Changing an antibody Fv against a YrhB domain

The target is a YrhB domain-containing protein from Alphaproteobacteria, possibly one domain of a longer chain.

Target sequence: MLTQDDAVALAKQHVFRLDPDFVVYAEPIVSGDFGWVFGYESNEFLRTENSGDMLAGNAPLLVERQTGAIHTLGTASPVEFYVENYLRTGDPHSSDCD

Starting Fv: VH: QVQLQQSGAEVKKPGESLKISCKGSGYTFTNFLIGWVRQMPGKGLEWMGIIDPKYSDIRYSPSFQGQVTISADKSISTAYMQWSSLKASDTAMYYCARVPFYVTPRGYYYGTYALDIWGQGTMVTVSS VL: DIQMTQSPSTLSASVGDRVTITCRASQSIYDALAWYQQKPGKAPKLLIYQASTLQSGVPSRFSGSESGTEFTLTISSLQPDDFATYYCQQSYGGTITFGQGTKLEIK

This is the structural model for those sequences.
Amino acid sequence: MLTQDDAVALAKQHVFRLDPDFVVYAEPIVSGDFGWVFGYESNEFLRTENSGDMLAGNAPLLVERQTGAIHTLGTASPVEFYVENYLRTGDPHSSDCD
Amino acid sequence: QVQLQQSGAEVKKPGESLKISCKGSGYTFTNFLIGWVRQMPGKGLEWMGIIDPKYSDIRYSPSFQGQVTISADKSISTAYMQWSSLKASDTAMYYCARVPFYVTPRGYYYGTYALDIWGQGTMVTVSS
Amino acid sequence: DIQMTQSPSTLSASVGDRVTITCRASQSIYDALAWYQQKPGKAPKLLIYQASTLQSGVPSRFSGSESGTEFTLTISSLQPDDFATYYCQQSYGGTITFGQGTKLEIK
Repeated sequence: MLTQDDAVALAKQHVFRLDPDFVVYAEPIVSGDFGWVFGYESNEFLRTENSGDMLAGNAPLLVERQTGAIHTLGTASPVEFYVENYLRTGDPHSSDCD
Repeated sequence: QVQLQQSGAEVKKPGESLKISCKGSGYTFTNFLIGWVRQMPGKGLEWMGIIDPKYSDIRYSPSFQGQVTISADKSISTAYMQWSSLKASDTAMYYCARVPFYVTPRGYYYGTYALDIWGQGTMVTVSS
Repeated sequence: DIQMTQSPSTLSASVGDRVTITCRASQSIYDALAWYQQKPGKAPKLLIYQASTLQSGVPSRFSGSESGTEFTLTISSLQPDDFATYYCQQSYGGTITFGQGTKLEIK
């Protein structure tokens, strides 16, 4: 069982491996019994506040409360769509119908 | 050079099927979305739908849901649009475009979609 | 449904003029607005995204601003290359919507 602080730490390690300049927004986009969904951004944008420095393609990360496993969501649909797929099937990108 | 190369112009009759293509090069294809835009002769731009080629996640404009099929083959960096039965009203220029996505600090419901690189367009003419 | 009302539909101007083109959203879209330029027979070109951020390679005479639900594209000193049709585009609320376009003509 993870705390939110634990989840933030895992998300930070994940994005750091992508690029050392990447940082995680500590306030989750959504959270629940499943865990947390976090956004992330470049430190350059956070420092400059210039919209031109914002990341592109930075899909939100779902961190599982029970395991700390991280799932990269998608960007073609709302965050809720991917979370609902995850809750239903364990895969945020599932095309399964019930 | 980042490019989207679209398939050539098509002249078709009503009732015929069609599949047009959009090939990305000069970038990692699966790191961006591909959006499709229709422009009828002398008219403005209309969003048709968007695909995430990494997962084949598709979202259609309500106006085009059920009218076309969007797909991708990431192994060849190509997105597609298909009609099963063309109509004269499908006569238009069709563009594909690359879409970066942005997450806001406050939480994110949808990305802020800008279409940063466009294909040259595929003219589709449907007439009897 | 988020509607984008673009005005004017046609604008006549001379080289050197300062011109403004306006889009208004039917509800708050925050900064989820882009501007495009399209010349006859060509694909659109991204000018501005996130309301005010200039795309790489776009001349600095182009600028974007927002006030509430009103968004403005400004060309500070019109050049011959700037005669084209301009579109705004919103991306908030799960859909993408374009304005109907503004044709900028030489006076």

The site is mostly loop, centred on target Met54 to Pro60 and Gly74 to Pro78, with target Tyr25, Ser51, Tyr82 and His93 also taking part. Heavy-chain CDR-H3 spans both stretches, CDR-H2 meets the His93 side, and light-chain CDR-L2 reaches the Ser51 helix. Numbering is sequential along each chain. All structures and binding effects here are computational estimates that experiments would have to confirm.

1. The first round tries heavy-chain F101Q+Y113L in CDR-H3. Both original rings rest on target Thr75; Phe101 makes a backbone-to-backbone hydrogen bond with target Gly57, and Tyr113 bonds to the Thr75 backbone. Computed binding is about unchanged, so the starting design stays. Gln101 keeps both interactions while Leu113 loses steady contact, suggesting that neither ring is indispensable.

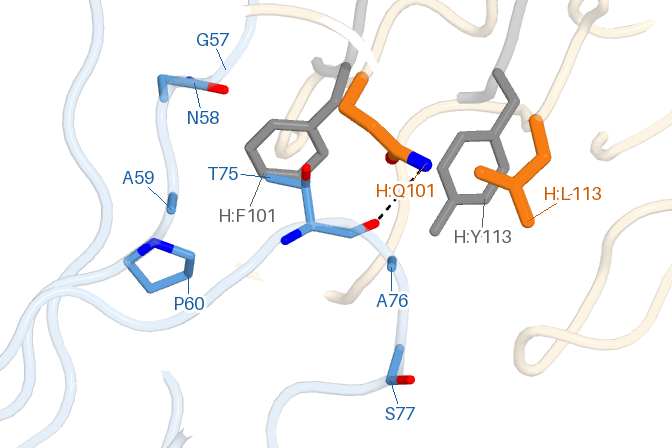
Heavy-chain F101Q+Y113L near target Gly57 and Thr75, with old side chains gray, new ones orange and target residues blue. Here and below, any dashes link polar atoms that lie close in one sampled model; the description keeps to bonds found in a majority of the models.

2. Heavy-chain V103L comes with light-chain Q50W in CDR-L2. Val103 sits against target Asn58 and Pro60, while Gln50 only grazes target Ser51 and Met54. Computed binding goes up sharply, and both changes carry forward. Leu103 reaches target Tyr25 and Gly39, and Trp50 covers Met54, although light-chain Thr53 loses its Ser51 hydrogen bond. The larger hydrophobic side chains probably bury more surface, but their contributions cannot be separated.

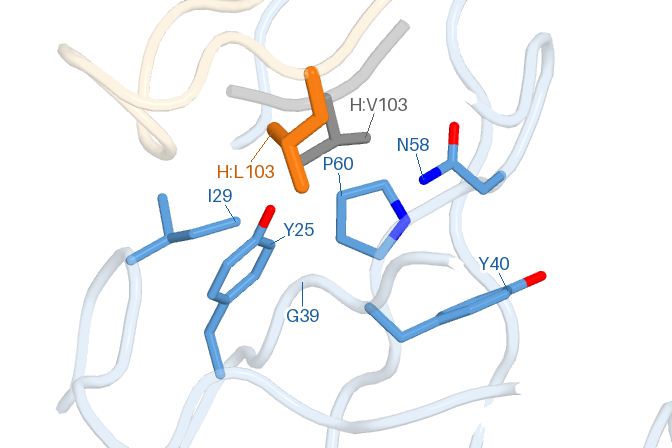
Heavy-chain V103L among target Tyr25, Gly39, Asn58 and Pro60.

3. Next are heavy-chain D57G in CDR-H2 and light-chain T53Y in CDR-L2. Asp57 hydrogen-bonds to target His93, and Thr53 brushes target Ser51. The pair is predicted to impair binding severely and is dropped. No reliable bound arrangement emerges. Glycine removes a hydrogen-bonding group and may loosen the loop, though the bulky tyrosine could also be responsible.

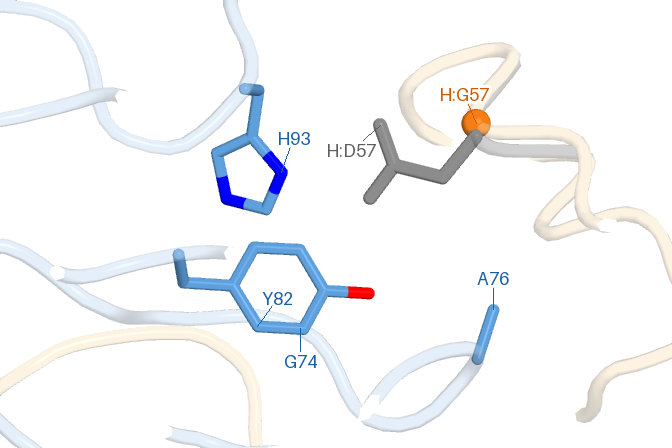
Heavy-chain D57G, overlaid on the earlier pose, near target Tyr82 and His93.

4. This round combines heavy-chain F101L+Y102D with the light-chain reversion W50Q. Phe101 contacts target Gly57 and Thr75, Tyr102 lies on target Met54 and Ala56, and Trp50 shares Met54. Computed binding falls far below the best design so far, and the Fv cannot be placed confidently. Removing three aromatic rings plausibly strips too much packing from the target loops.

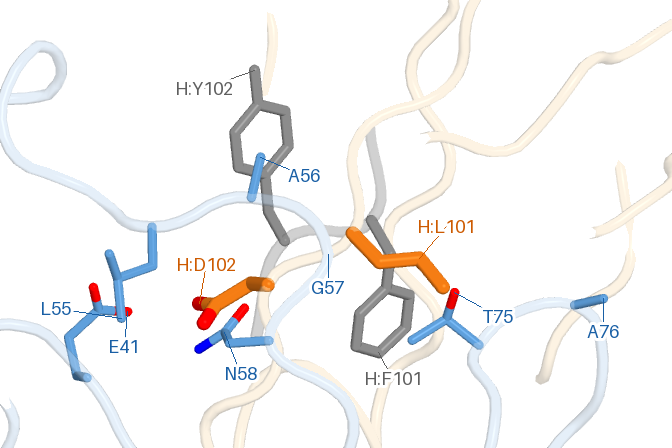
Heavy-chain F101L+Y102D, overlaid on the earlier pose, near target Ala56, Gly57 and Thr75.

5. Heavy-chain T104M+R106K in CDR-H3 and light-chain D31N in CDR-L1 replace residues with no consistent target contact. The set is predicted to improve binding and becomes the best design so far. Met104 just reaches target Met54, the other two remain uninvolved, and heavy-chain Leu33 loses contact with target Thr75. These contacts do not really explain the gain.

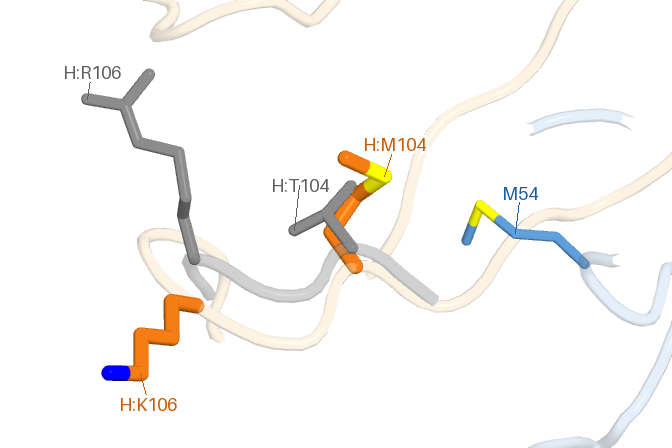
Heavy-chain T104M+R106K beside target Met54.

6. Heavy-chain P105S+Y110F+Y113M all lie in CDR-H3. Pro105 skims target Tyr25, Tyr110 has no lasting contact, and Tyr113 packs against and bonds to target Thr75. Computed binding goes down steeply, and the set is discarded. Ser105 still skims Tyr25, while Met113 only grazes target Thr75 and Ala76. Since round 1 tolerates losing Tyr113, the loss of proline's rigidity may matter, but nothing isolates it.

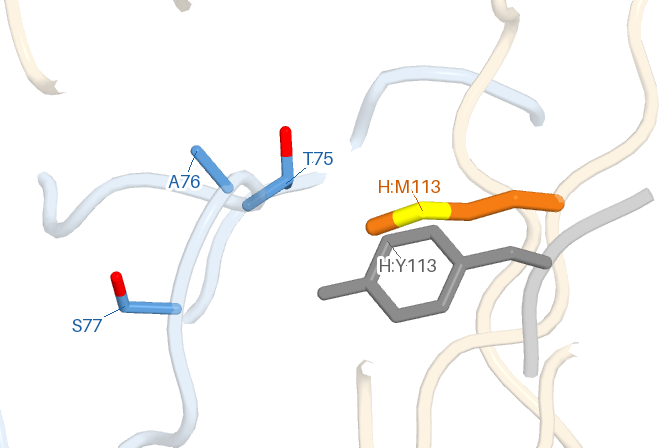
Heavy-chain Y113M beside target Thr75, Ala76 and Ser77.

7. Heavy-chain D52L in CDR-H2 is paired with light-chain W50I. Asp52 lightly touches target Gly74 to Ala76, and Trp50 covers target Ser51 and Met54. The changes are predicted to impair binding greatly and are not kept. The modelled placement is uncertain. Isoleucine may be a poor substitute for the broad indole, or leucine may fit badly beside the target backbone.

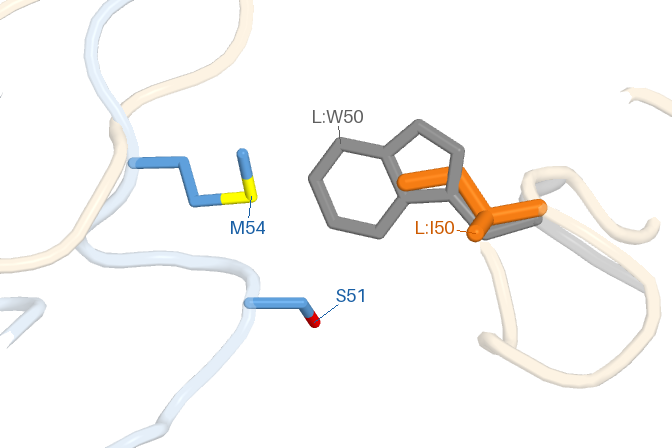
Light-chain W50I, overlaid on the earlier pose, near target Ser51 and Met54.

8. Heavy-chain Y102D now comes with the light-chain framework change Y49T. Tyr102 rests on target Leu55 and Ala56, while Tyr49 brushes target Ser51. Computed binding drops heavily, so neither carries forward. Asp102 touches target Met54 but sits close to target Glu41, and Thr49 has no regular partner. Repulsion between the carboxylates, together with lost ring packing, is the likely cause.

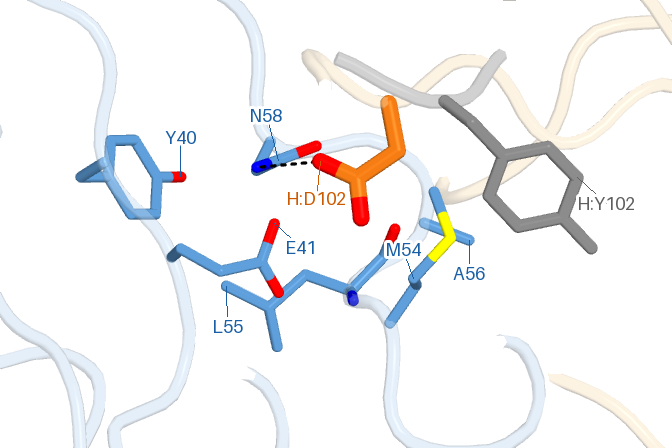
Heavy-chain Y102D near target Glu41, Met54, Leu55 and Ala56.

9. In heavy-chain F101L+Y109Q, the outgoing Phe101 holds target Gly57 and Thr75, and Tyr109, also in CDR-H3, lies against target Ile29 and Val79. The pair is predicted to impair binding strongly and is set aside. Leu101 keeps Thr75, but the Gly57 backbone bond passes to heavy-chain Asn31. Gln109 disengages, and heavy-chain Tyr102 leaves target Leu55 and Ala56. This looks like a shift of the interface, which either change could trigger.

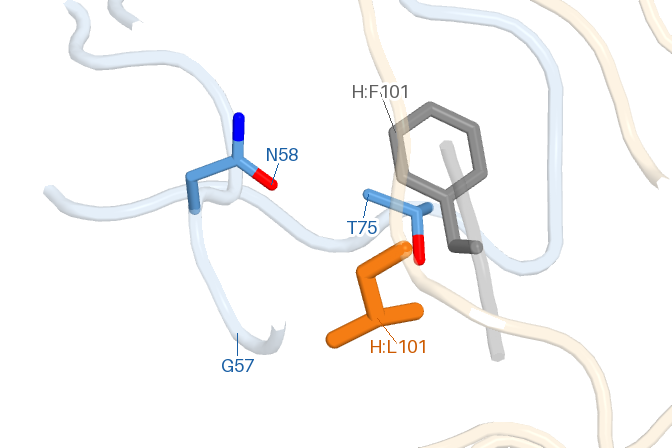
Heavy-chain F101L near target Gly57, Asn58 and Thr75.

10. Heavy-chain D52E+F101K+Y110N alters Asp52 at the edge of target Gly74 to Ala76, Phe101 on target Gly57 and Thr75, and the unengaged Tyr110. Computed binding goes far down, leaving the best design so far unchanged. There is no trustworthy complex to inspect, but partly burying lysine's charge where a ring sat could be costly.

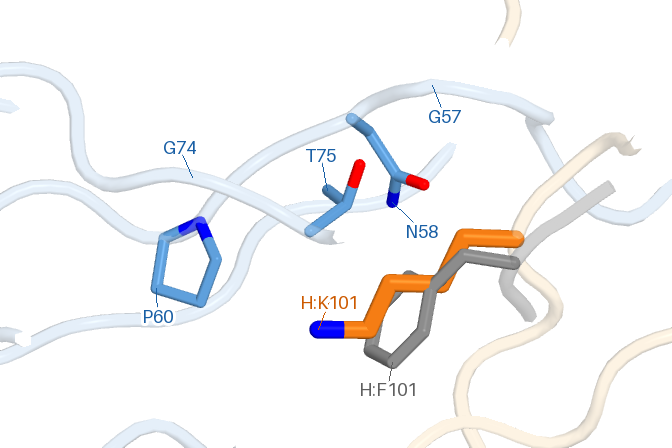
Heavy-chain F101K near target Gly57, Pro60 and Thr75.

11. The next set is heavy-chain Y55T+Y109K+Y110M. Tyr55 in CDR-H2 leans on target His93, Tyr109 meets target Ile29 and Val79, and Tyr110 lacks a steady partner. It is predicted to impair binding markedly and is dropped. Thr55 retains His93, Lys109 trades its packing for a salt bridge with target Glu80, and heavy-chain Tyr102 loses target Leu55. A surface salt bridge may not repay the lost hydrophobic contact.

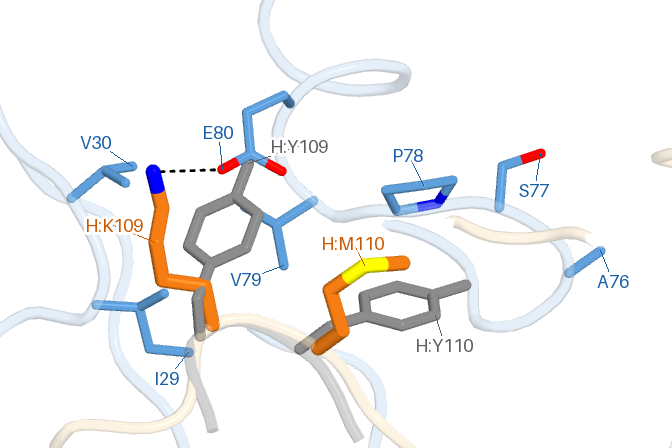
Heavy-chain Y109K+Y110M near target Ile29, Val79 and Glu80.

12. Heavy-chain I50V+D57I stays within CDR-H2. Ile50 touches target Ala76, and Asp57 hydrogen-bonds to target Tyr82 and His93. Computed binding goes down sharply, and the pair is rejected. No dependable pose results. Isoleucine cannot make those hydrogen bonds, so this round and round 3 both point to Asp57, although neither changes it alone.

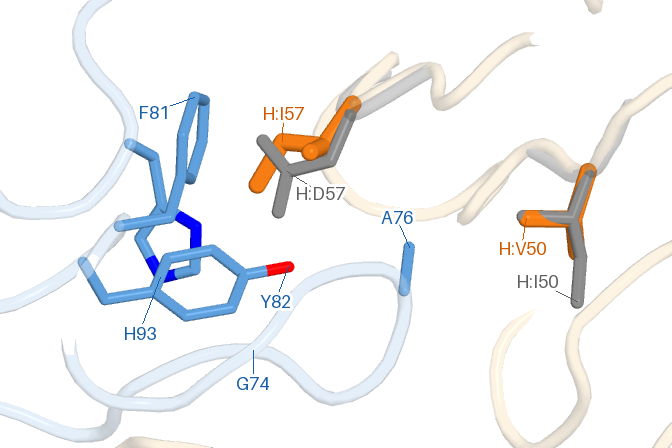
Heavy-chain I50V+D57I, overlaid on the earlier pose, near target Ala76, Tyr82 and His93.

13. Heavy-chain D52F+F101L+Y109H replaces Asp52 beside target Gly74 to Ala76, Phe101 on target Gly57 and Thr75, and Tyr109 on target Ile29 and Val79. The combination is predicted to impair binding severely and is left behind. Its placement is unresolved, so crowding at heavy-chain 52 and reduced packing at 101 and 109 are only possibilities.

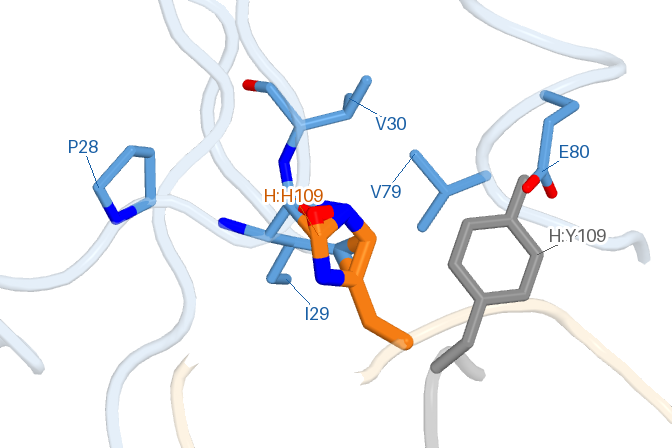
Heavy-chain Y109H near target Ile29, Val79 and Glu80.

14. Heavy-chain Y110S and light-chain Y49S each swap a ring for serine. Tyr110 has no persistent contact, and Tyr49 only skims target Ser51. Computed binding holds roughly level, and the best design so far stays. Neither serine engages the target, suggesting that both rings contribute little.

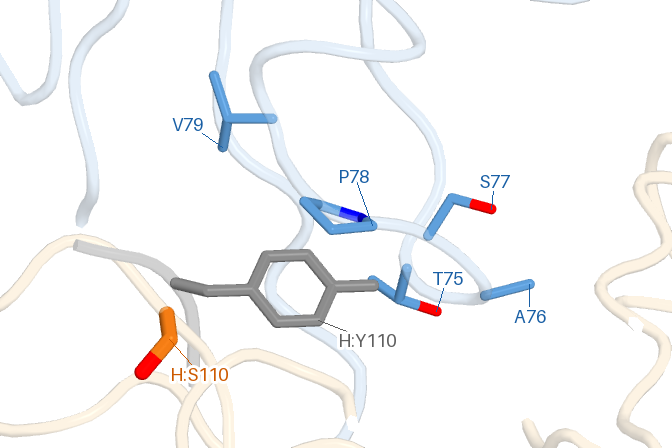
Heavy-chain Y110S beside target Ser77, Pro78 and Val79.

15. Heavy-chain P100I in CDR-H3 joins light-chain G93Q in CDR-L3. Pro100 grazes target Ala56, and Gly93 grazes target Pro78. Computed binding goes up, and both changes are kept. Ile100 now packs against Ala56, while Gln93 makes no steady contact. Heavy-chain Leu33, Phe101 and Tyr102 pick up target Thr75, Asn58 and Met54, respectively. Isoleucine may seat CDR-H3 more snugly, though Gln93 could help indirectly.

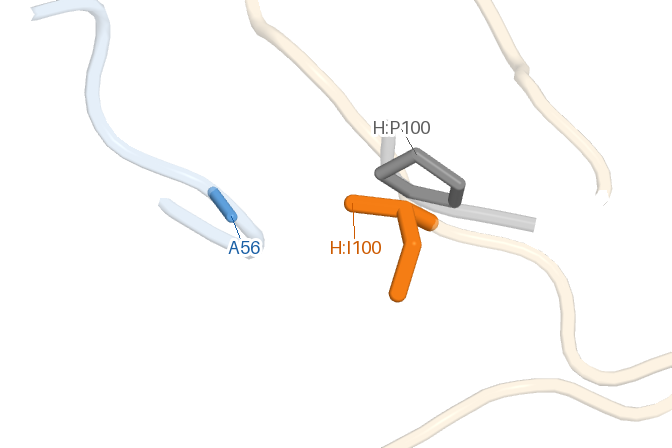
Heavy-chain P100I beside target Ala56.

16. This round tries heavy-chain D52Y+L103M. Asp52 borders target Gly74 to Ala76; Leu103 rests on target Tyr25 and Gly39, with its backbone bonded to target Asn58. The pair is predicted to impair binding and is not retained. Tyr52 meets Gly74, while Met103 keeps the Asn58 bond but moves to target Ile29 and Pro60. Leaving Tyr25 and Gly39 may be the cost, as may tyrosine's bulk.

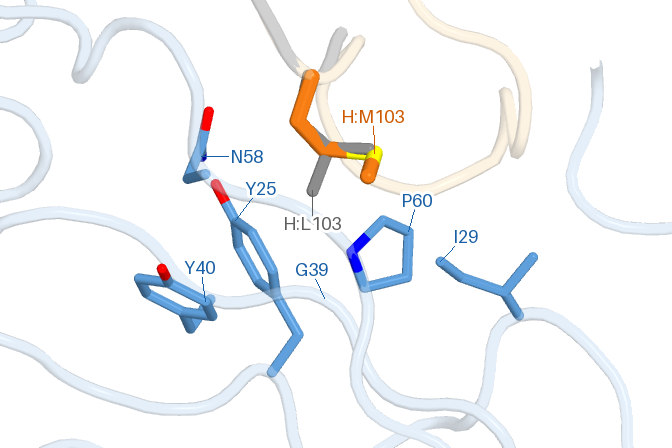
Heavy-chain L103M among target Tyr25, Ile29, Gly39 and Pro60.

The best design overall comes from round 15 and is predicted to bind far better than the start, with a confidently modelled interface. It carries heavy-chain P100I+V103L+T104M+R106K and light-chain D31N+Q50W+G93Q.

Final Fv: VH: QVQLQQSGAEVKKPGESLKISCKGSGYTFTNFLIGWVRQMPGKGLEWMGIIDPKYSDIRYSPSFQGQVTISADKSISTAYMQWSSLKASDTAMYYCARVIFYLMPKGYYYGTYALDIWGQGTMVTVSS VL: DIQMTQSPSTLSASVGDRVTITCRASQSIYNALAWYQQKPGKAPKLLIYWASTLQSGVPSRFSGSESGTEFTLTISSLQPDDFATYYCQQSYQGTITFGQGTKLEIK

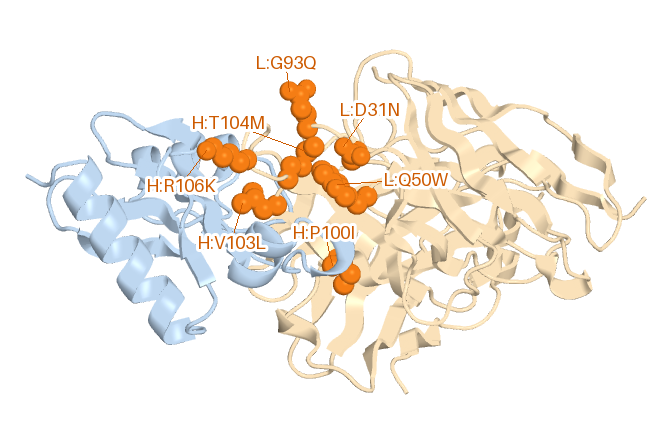
The final complex, with the target pale blue, the binder pale orange and side chains that differ from the start as orange spheres.

For this target, the predictions favor a hydrophobic CDR-H3 held by backbone hydrogen bonds to target Gly57 and Asn58. On the heavy-chain side, that means Ile100 on target Ala56, Phe101 on target Thr75 (glutamine also appears tolerated), Tyr102 along target Met54 to Ala56, Leu103 on target Tyr25 and Gly39, and Tyr109 on target Ile29. Around that loop, they favor a hydrogen-bonding heavy-chain Asp57 facing target Tyr82 and His93, and a broad light-chain Trp50 over target Ser51 and Met54. Heavy-chain 110 and light-chain 49 appear to have room for variation.

The predictions disfavor negative charge at heavy-chain 102 near target Glu41, polar replacements for heavy-chain Tyr109, larger residues at heavy-chain 52, and loss of heavy-chain Asp57 or light-chain Trp50. Because every round combines changes, each single-position preference remains an inference.